Tuning an antibody Fv against an S4 domain protein

The binder covered the end of a helix, the adjoining loops, a short stretch of strand and the N-terminal tail of an RNA-binding S4 domain-containing protein from Verrucomicrobiota. Every structure and binding outcome here came from prediction, not measurement.

Target sequence: MANPNASSEPREVAVREVPIELCQFIKFGGLAESGGAAKQLVAEGGVLLNGALETRKRKQLVAGDRVTIAGQTIVVKVG

Starting Fv: VH: EVQLQQSGAELVKPGASVKLSCTASGFTFKLYRMHWVKQRPEQGLEWIGRIDPSDGETRYDPKFQGKATITADTSSNSAYLQVSSLTSEDTAVYYCARSNIDDDIFLYWGQGTSVTVSS VL: DIQMTQTTSSLSASLGDRVTISCRASQDIGNYLNWYQQKPDGTVKLLIYYASKLLSGVPSRFSGSGSGTDYSLTISNLEQEDVATYFCQQVYSDPLTFGGGTKLEIK

Here is the predicted structure of the unmutated complex.
């Protein structure tokens, strides 16, 4: 679970529809420059999904899911 | 394959200093924090401190301020621990460990470096 | 500083047993607690984070529980490979601190 003293403020990222794959969302939200970089971040244990370590790069996300990488949090919003 | 490879065992004299290294591979070094942990023989684990390699920011347990210095070199993907003014109390195994900057979960650990301070 | 206390420093149990290792914090740490396993060769691995979340790849016979100041690690159906020393760690506030460890042996 993210340390509350370490986290920056979450940023909502609007997506056209859910579910969206974790790695696609990371790239779309600007936290990785490519799909390959997103997959590597997930595989190496650098991604928290709703406060838990997530290593499944094709994990499906829904509205309200929170993804944290390197102190930055993005939140899935439909719209 | 994330790896943290630590430098080899050290036998050192009291009053000297030692500098230990922890070299990372398999991940983007500057995105994570590196921590150092001390374990004296037959005893528990003590957190020494951490460094954020992206900007060099450090944080120490007050017990180690003035005793330990943590640095990092992003060009070599390495973190370092220098322990100064060595005494028998510094005889220990020293571990490096990696965490995310926002969770302090030590997901990956190095193999440990044994330091023996002997007169 | 937050003190972490593991009152049992060593524990002896039989194969197949269920064992519980306790960890107490000197103040509420909000489930910001990790459990680590240190094998006899010195290898350290994460088992549990945020008090109860099992790291992927760790056998399901390990579980964590507790809240506030009182936390536990439970190992069900004890196996020979579980011979190790187990440490809790609070990560609520700096300095990060570990419990004194509980050494588990098979009798």
């Amino acid at each position: 679970m993210a340390n509350p003293n370490a986290s920056s403020e979450p940023r909502e990222v609007a997506v056209r529809e859910v579910p969206i794959e974790l790695c696609q969302f990371i790239k779309f939200g600007g936290l990785a420059e490519s799909g390959g970089a997103a997959k590597q971040l997930v595989a190496e244990g650098g991604v928290l999904l709703n406060g838990a370590l997530e290593t499944r790069k094709r994990k499906q996300l829904v509205a309200g899911d929170r993804v944290t990488i390197a102190g930055q949090t993005i939140v899935v919003k439909v719209g | 394959e994330v790896q943290l490879q630590q430098s080899g065992a050290e036998l050192v004299k009291p009053g000297a200093s030692v500098k230990l290294s922890c070299t990372a591979s398999g991940f983007t070094f500057k995105l994570y924090r590196m921590h150092w942990v001390k374990q004296r023989p037959e005893q528990g684990l003590e957190w020494i401190g951490r460094i954020d390699p992206s900007d060099g920011e450090t944080r120490y347990d007050p017990k180690f301020q003035g005793k330990a210095t943590i640095t990092a070199d992003t060009s070599s993907n390495s973190a370092y621990l220098q322990v100064s003014s060595l005494t028998s109390e510094d005889t220990a195994v020293y571990y490096c460990a990696r965490s995310n900057i926002d969770d302090d979960i030590f997901l990956y650990w190095g193999q440990g470096t044994s330091v023996t301070v002997s007169s | 500083d937050i003190q972490m206390t593991q009152t049992t420093s060593s524990l002896s149990a039989s194969l197949g047993d269920r064992v519980t290792i306790s960890c107490r914090a000197s103040q509420d740490i909000g489930n910001y607690l990790n459990w680590y396993q240190q094998k006899p060769d010195g290898t350290v691995k994460l088992l549990i984070y945020y008090a109860s979340k099992l790291l992927s790849g760790v056998p399901s016979r390990f579980s964590g529980s507790g809240s506030g100041t009182d936390y536990s690690l439970t190992i069900s159906n004890l196996e020979q490979e579980d011979v190790a020393t187990y440490f809790c760690q609070q990560v609520y506030s700096d300095p990060l601190t570990f419990g004194g460890g509980t050494k588990l042996e098979i009798k």

Binder residues carry HC or LC for heavy or light chain, and all others are the target's. Numbering is sequential along each chain.

The first candidate, LC K53R, ranked about the same as the start and was not kept. In CDR-L2, lysine lay against target Ala52. Arginine did too and added a hydrogen bond to the Gly51 backbone, without any evident benefit.

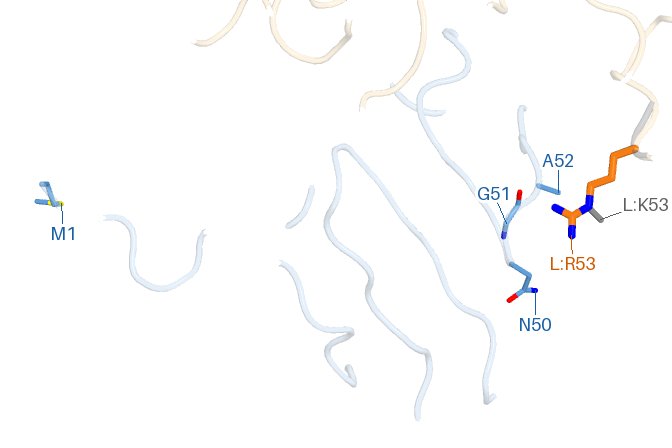
LC K53R near target Gly51 and Ala52, with the old side chain gray, the new one orange and target residues blue. Only one of the repeated predictions is pictured each time, with dashes for its possible hydrogen bonds; a bond that most other predictions lack is treated as absent in the text.

HC Y32H with LC L55I ranked far lower. HC Tyr32, in CDR-H1, had hydrogen-bonded to target Glu44 and rested against it and Gly46, while LC Leu55 only grazed Leu53. The variant could not be placed reliably. Losing the tyrosine's reach is a plausible cause, though the mutations were not separated.

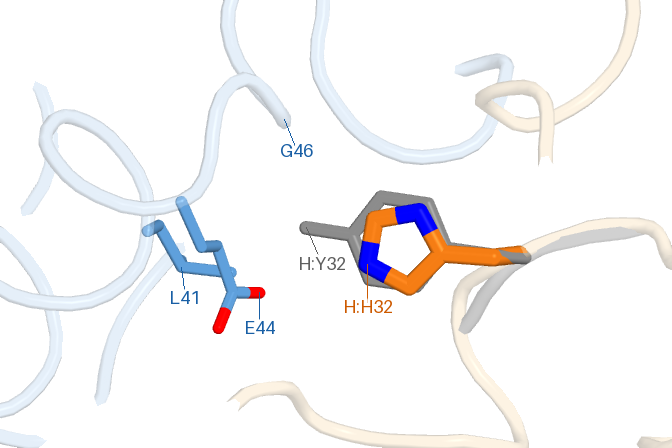
HC Y32H overlaid on the parent pose, near target Leu41, Glu44 and Gly46.

HC N100Y plus LC Y92T was predicted to be very harmful. HC Asn100, in CDR-H3, had bonded to the target's Gly45 backbone and touched Gly46, whereas LC Tyr92 hardly reached Asn3 and Asn5. No dependable pose emerged. A bulky ring may not fit so near the target backbone, but either change could be responsible.

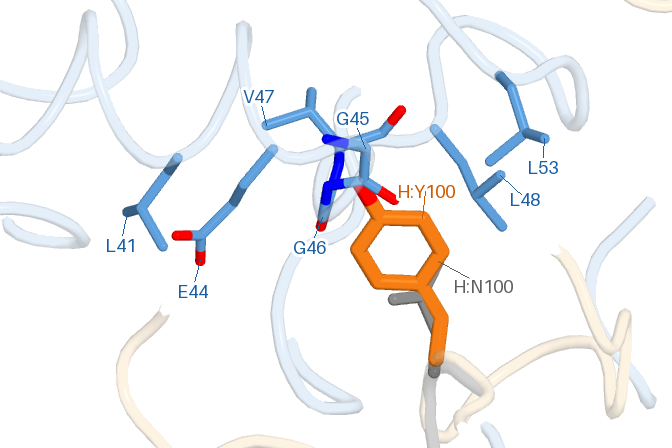
HC N100Y overlaid on the parent pose, near target Gly45, Gly46 and Leu48.

HC I105M ranked worse. This CDR-H3 isoleucine had leaned on target Leu53, and the methionine version had no trustworthy pose. A flexible chain may support that contact less well than a branched one.

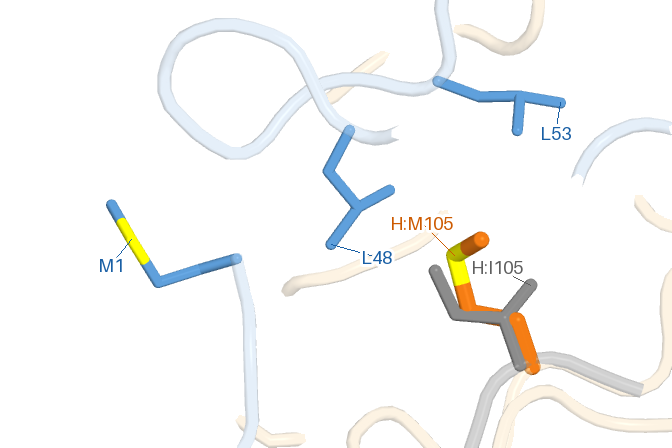
HC I105M with target Met1, Leu48 and Leu53.

The candidate combining HC R33Y and LC S52D was expected to be a much weaker binder. Neither original residue, in CDR-H1 and CDR-L2 respectively, touched the target consistently, and the variant's placement was uncertain. The contacts do not explain this result.

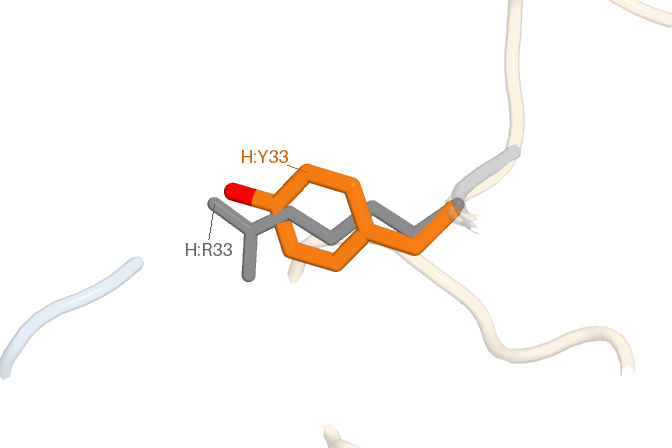
HC R33Y overlaid on the parent pose, with no target residue close enough to draw.

HC N100L with HC D104L ranked higher and became the parent sequence. HC Leu100 gave up the asparagine's bond to the Gly45 backbone and nestled against target Gly46 and Leu48. HC Leu104 traded the aspartate's bond to Asn3 for contact with Pro4. Nonpolar packing apparently suited CDR-H3 here, though neither leucine can be credited alone. Elsewhere, the HC Thr28 backbone gained a bond to Glu44 and LC Lys53 gained one to the Gly51 backbone, while HC Ile101 let go of Ala70 and HC Asp102 of Gly71.

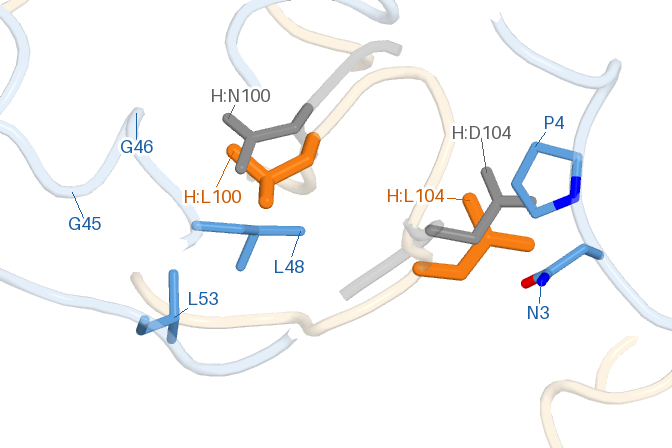
HC N100L and HC D104L with target Asn3, Pro4, Gly45, Gly46 and Leu48.

HC F27L together with LC S93N ranked far below this new parent sequence. HC Phe27, in CDR-H1, had pressed against target Glu44, and LC Ser93 merely brushed Met1. With no reliable pose to inspect, the lost aromatic ring is only the likelier suspect.

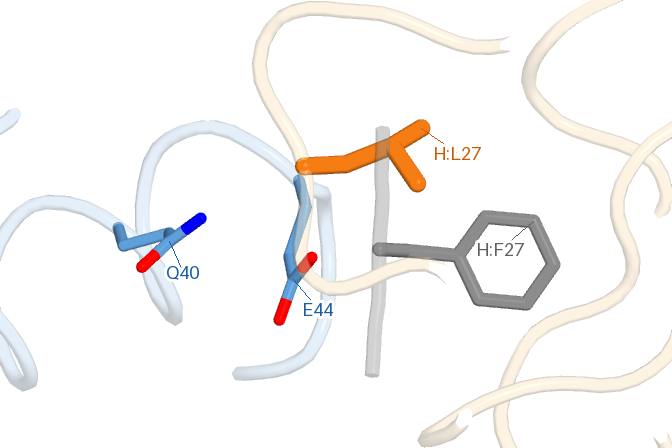
HC F27L with target Gln40 and Glu44.

LC Y49K was predicted to be strongly harmful. This framework tyrosine had covered target Ala52 and Leu53 and hydrogen-bonded to the Leu53 backbone. The variant found no convincing pose, perhaps because a flexible, charged lysine reproduces neither the flat surface nor the placement of the hydroxyl.

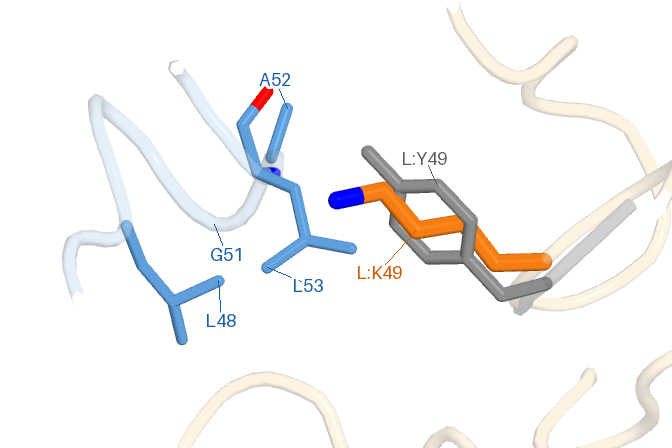
LC Y49K overlaid on the parent pose, near target Ala52 and Leu53.

Pairing HC L104E with HC L107Y gave a candidate that ranked much worse. These CDR-H3 leucines had contacted target Pro4 and Leu53, respectively, and their replacements could not be positioned with confidence. A charge beside proline, a larger ring beside leucine, or both may have disrupted the packing.

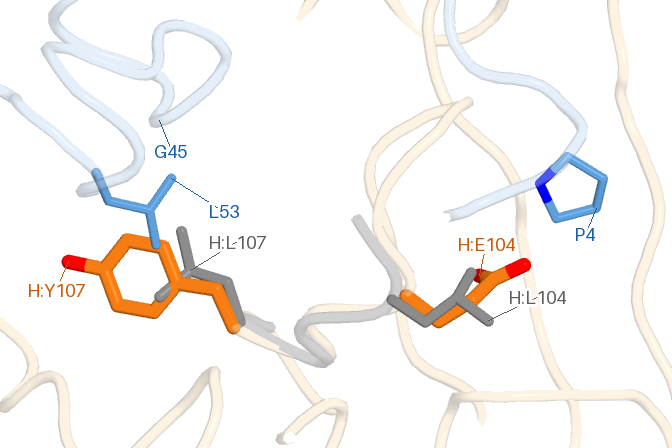
HC L104E and HC L107Y with target Pro4, Gly45 and Leu53.

HC R33N with HC R98K ranked far lower. HC Arg33 had no lasting contact, but HC Arg98, at the base of CDR-H3, had bonded to the backbones of target Glu44 and Gly45. The variant's pose was unresolved. Lysine keeps the charge yet may not bridge carbonyls as arginine's broad head can, although an effect of HC R33N remains possible.

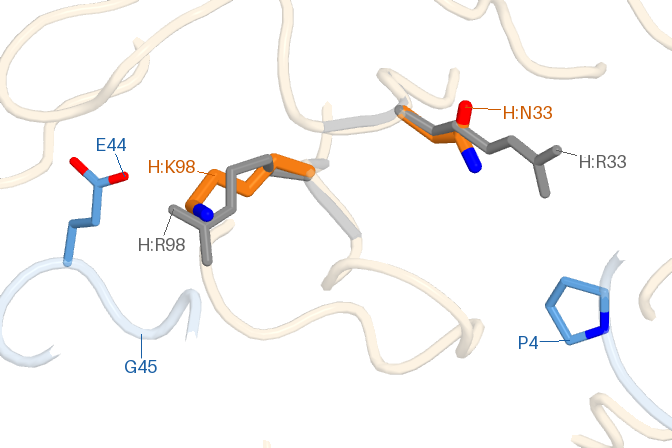
HC R98K and HC R33N overlaid on the parent pose, with target Pro4, Glu44 and Gly45.

LC Y49F was expected to give a far weaker binder. Phenylalanine retained the ring that had met target Ala52 and Leu53, but lacked the hydroxyl for bonding to the Leu53 backbone, and no secure pose was found. Together with the lysine result, this suggests the position needs a hydrogen-bonding group held precisely by a ring.

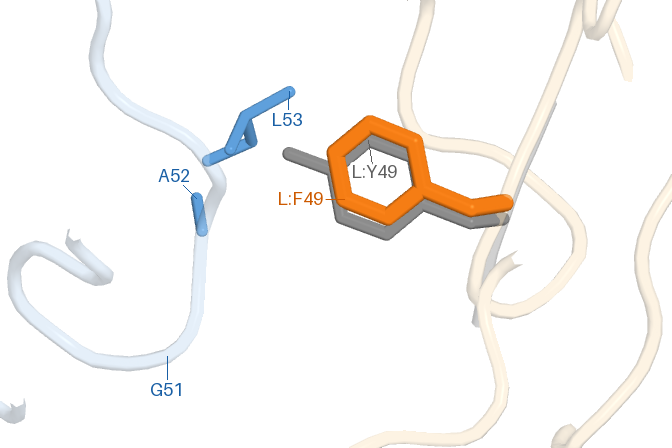
LC Y49F with target Gly51, Ala52 and Leu53.

HC D103I ranked far better and was carried into the parent sequence. Both side chains at this CDR-H3 position touched target Leu48, so the gain plausibly came from offering that leucine a hydrocarbon in place of a carboxylate, which is costly to shield from water. Next door, HC Asp102 gained contact with Thr68 and bonds to the Ala70 and Gly71 backbones. LC Tyr49 lost its contact with Ala52, and LC Lys53 its bond to Gly51.

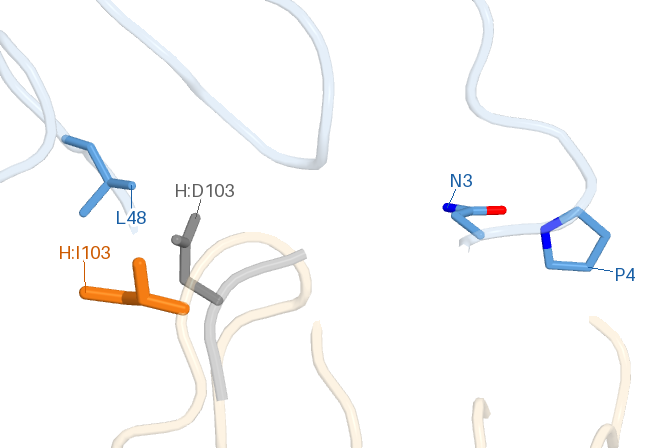
HC D103I with target Asn3, Pro4 and Leu48.

HC T28H was predicted to be helpful and was also kept. In the parent sequence, this CDR-H1 threonine only skimmed target Glu44. Histidine lay across Gln40, Leu41 and Glu44, bonding to Glu44 through both backbone and side chain. Its larger, polar ring probably let it cover the helix while partnering the acid.

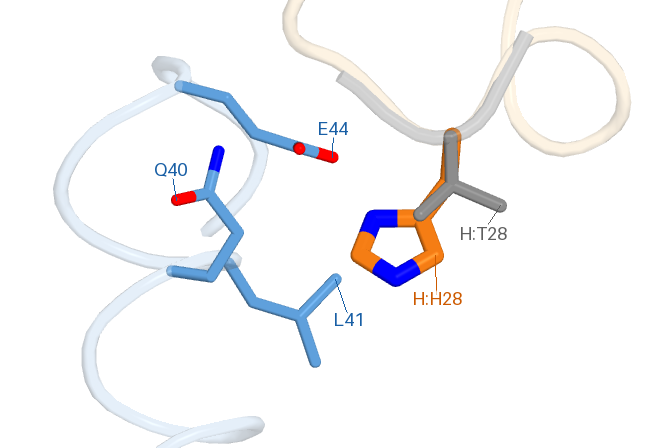
HC T28H with target Gln40, Leu41 and Glu44.

LC L96F was predicted to be harmless but no improvement, so the parent sequence stood. Neither side chain at this CDR-L3 position made steady contact with the target.

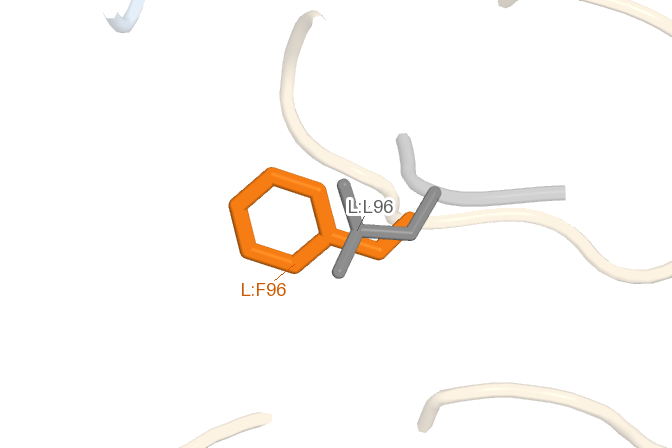
LC L96F, with no target residue close enough to draw.

HC Y32W ranked much lower. Tyrosine had bonded to target Glu44 and packed against it and Gly46, whereas tryptophan touched only Gly45. HC Arg98 also lost its bonds to the Glu44 and Gly45 backbones, and HC Leu100 lost Leu48. A new bond from HC Tyr108 to the Glu44 backbone did not compensate. Considered alongside the histidine candidate, this suggests that tyrosine's particular length and hydroxyl suit the site.

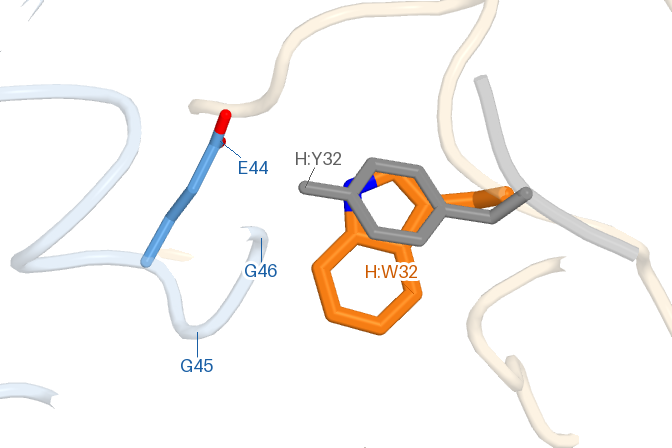
HC Y32W with target Glu44, Gly45 and Gly46.

LC K53R, now in the updated parent sequence, ranked about level and was not adopted. Lysine scarcely reached target Ala52, while arginine rested on it and bonded to the Gly51 backbone. As before, extra contact there brought no predicted advantage.

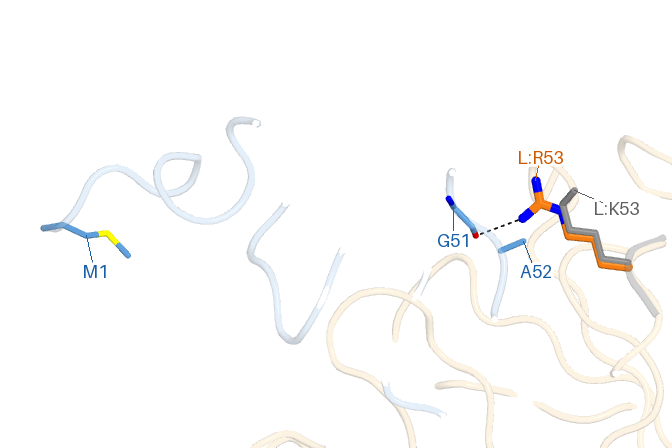
LC K53R with target Met1, Gly51 and Ala52.

The best design carried HC T28H, N100L, D103I and D104L, with the light chain unchanged. It had a confidently modelled interface and was expected to be a much stronger binder than the start.

Final Fv: VH: EVQLQQSGAELVKPGASVKLSCTASGFHFKLYRMHWVKQRPEQGLEWIGRIDPSDGETRYDPKFQGKATITADTSSNSAYLQVSSLTSEDTAVYYCARSLIDILIFLYWGQGTSVTVSS VL: DIQMTQTTSSLSASLGDRVTISCRASQDIGNYLNWYQQKPDGTVKLLIYYASKLLSGVPSRFSGSGSGTDYSLTISNLEQEDVATYFCQQVYSDPLTFGGGTKLEIK

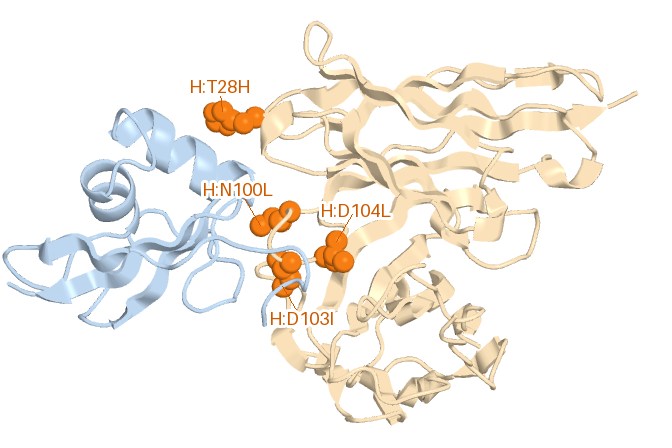
The final complex, with the target pale blue, the binder pale orange and side chains that differ from the start as orange spheres.

For this target, the predictions favor surrounding the helix end at Glu44: histidine at HC 28 and tyrosine at HC 32 to bond with the acid, phenylalanine at HC 27 to pack against it, and arginine at HC 98 to hold the Glu44 and Gly45 backbones. They also favor branched, nonpolar CDR-H3 side chains, with HC Leu100 and HC Ile103 on Leu48, HC Leu107 on Leu53, and HC Leu104 and HC Ile105 retained. HC Asp102 bonds to the Ala70 and Gly71 backbones, and LC Tyr49 to that of Leu53. The preferences at HC 27, 98, 100, 104 and 107 rest on paired mutations, and HC 102 was never varied.

The predictions argue against a carboxylate facing Leu48, a different ring at HC 32, or removal of the LC Tyr49 hydroxyl, however conservative such aromatic swaps may look.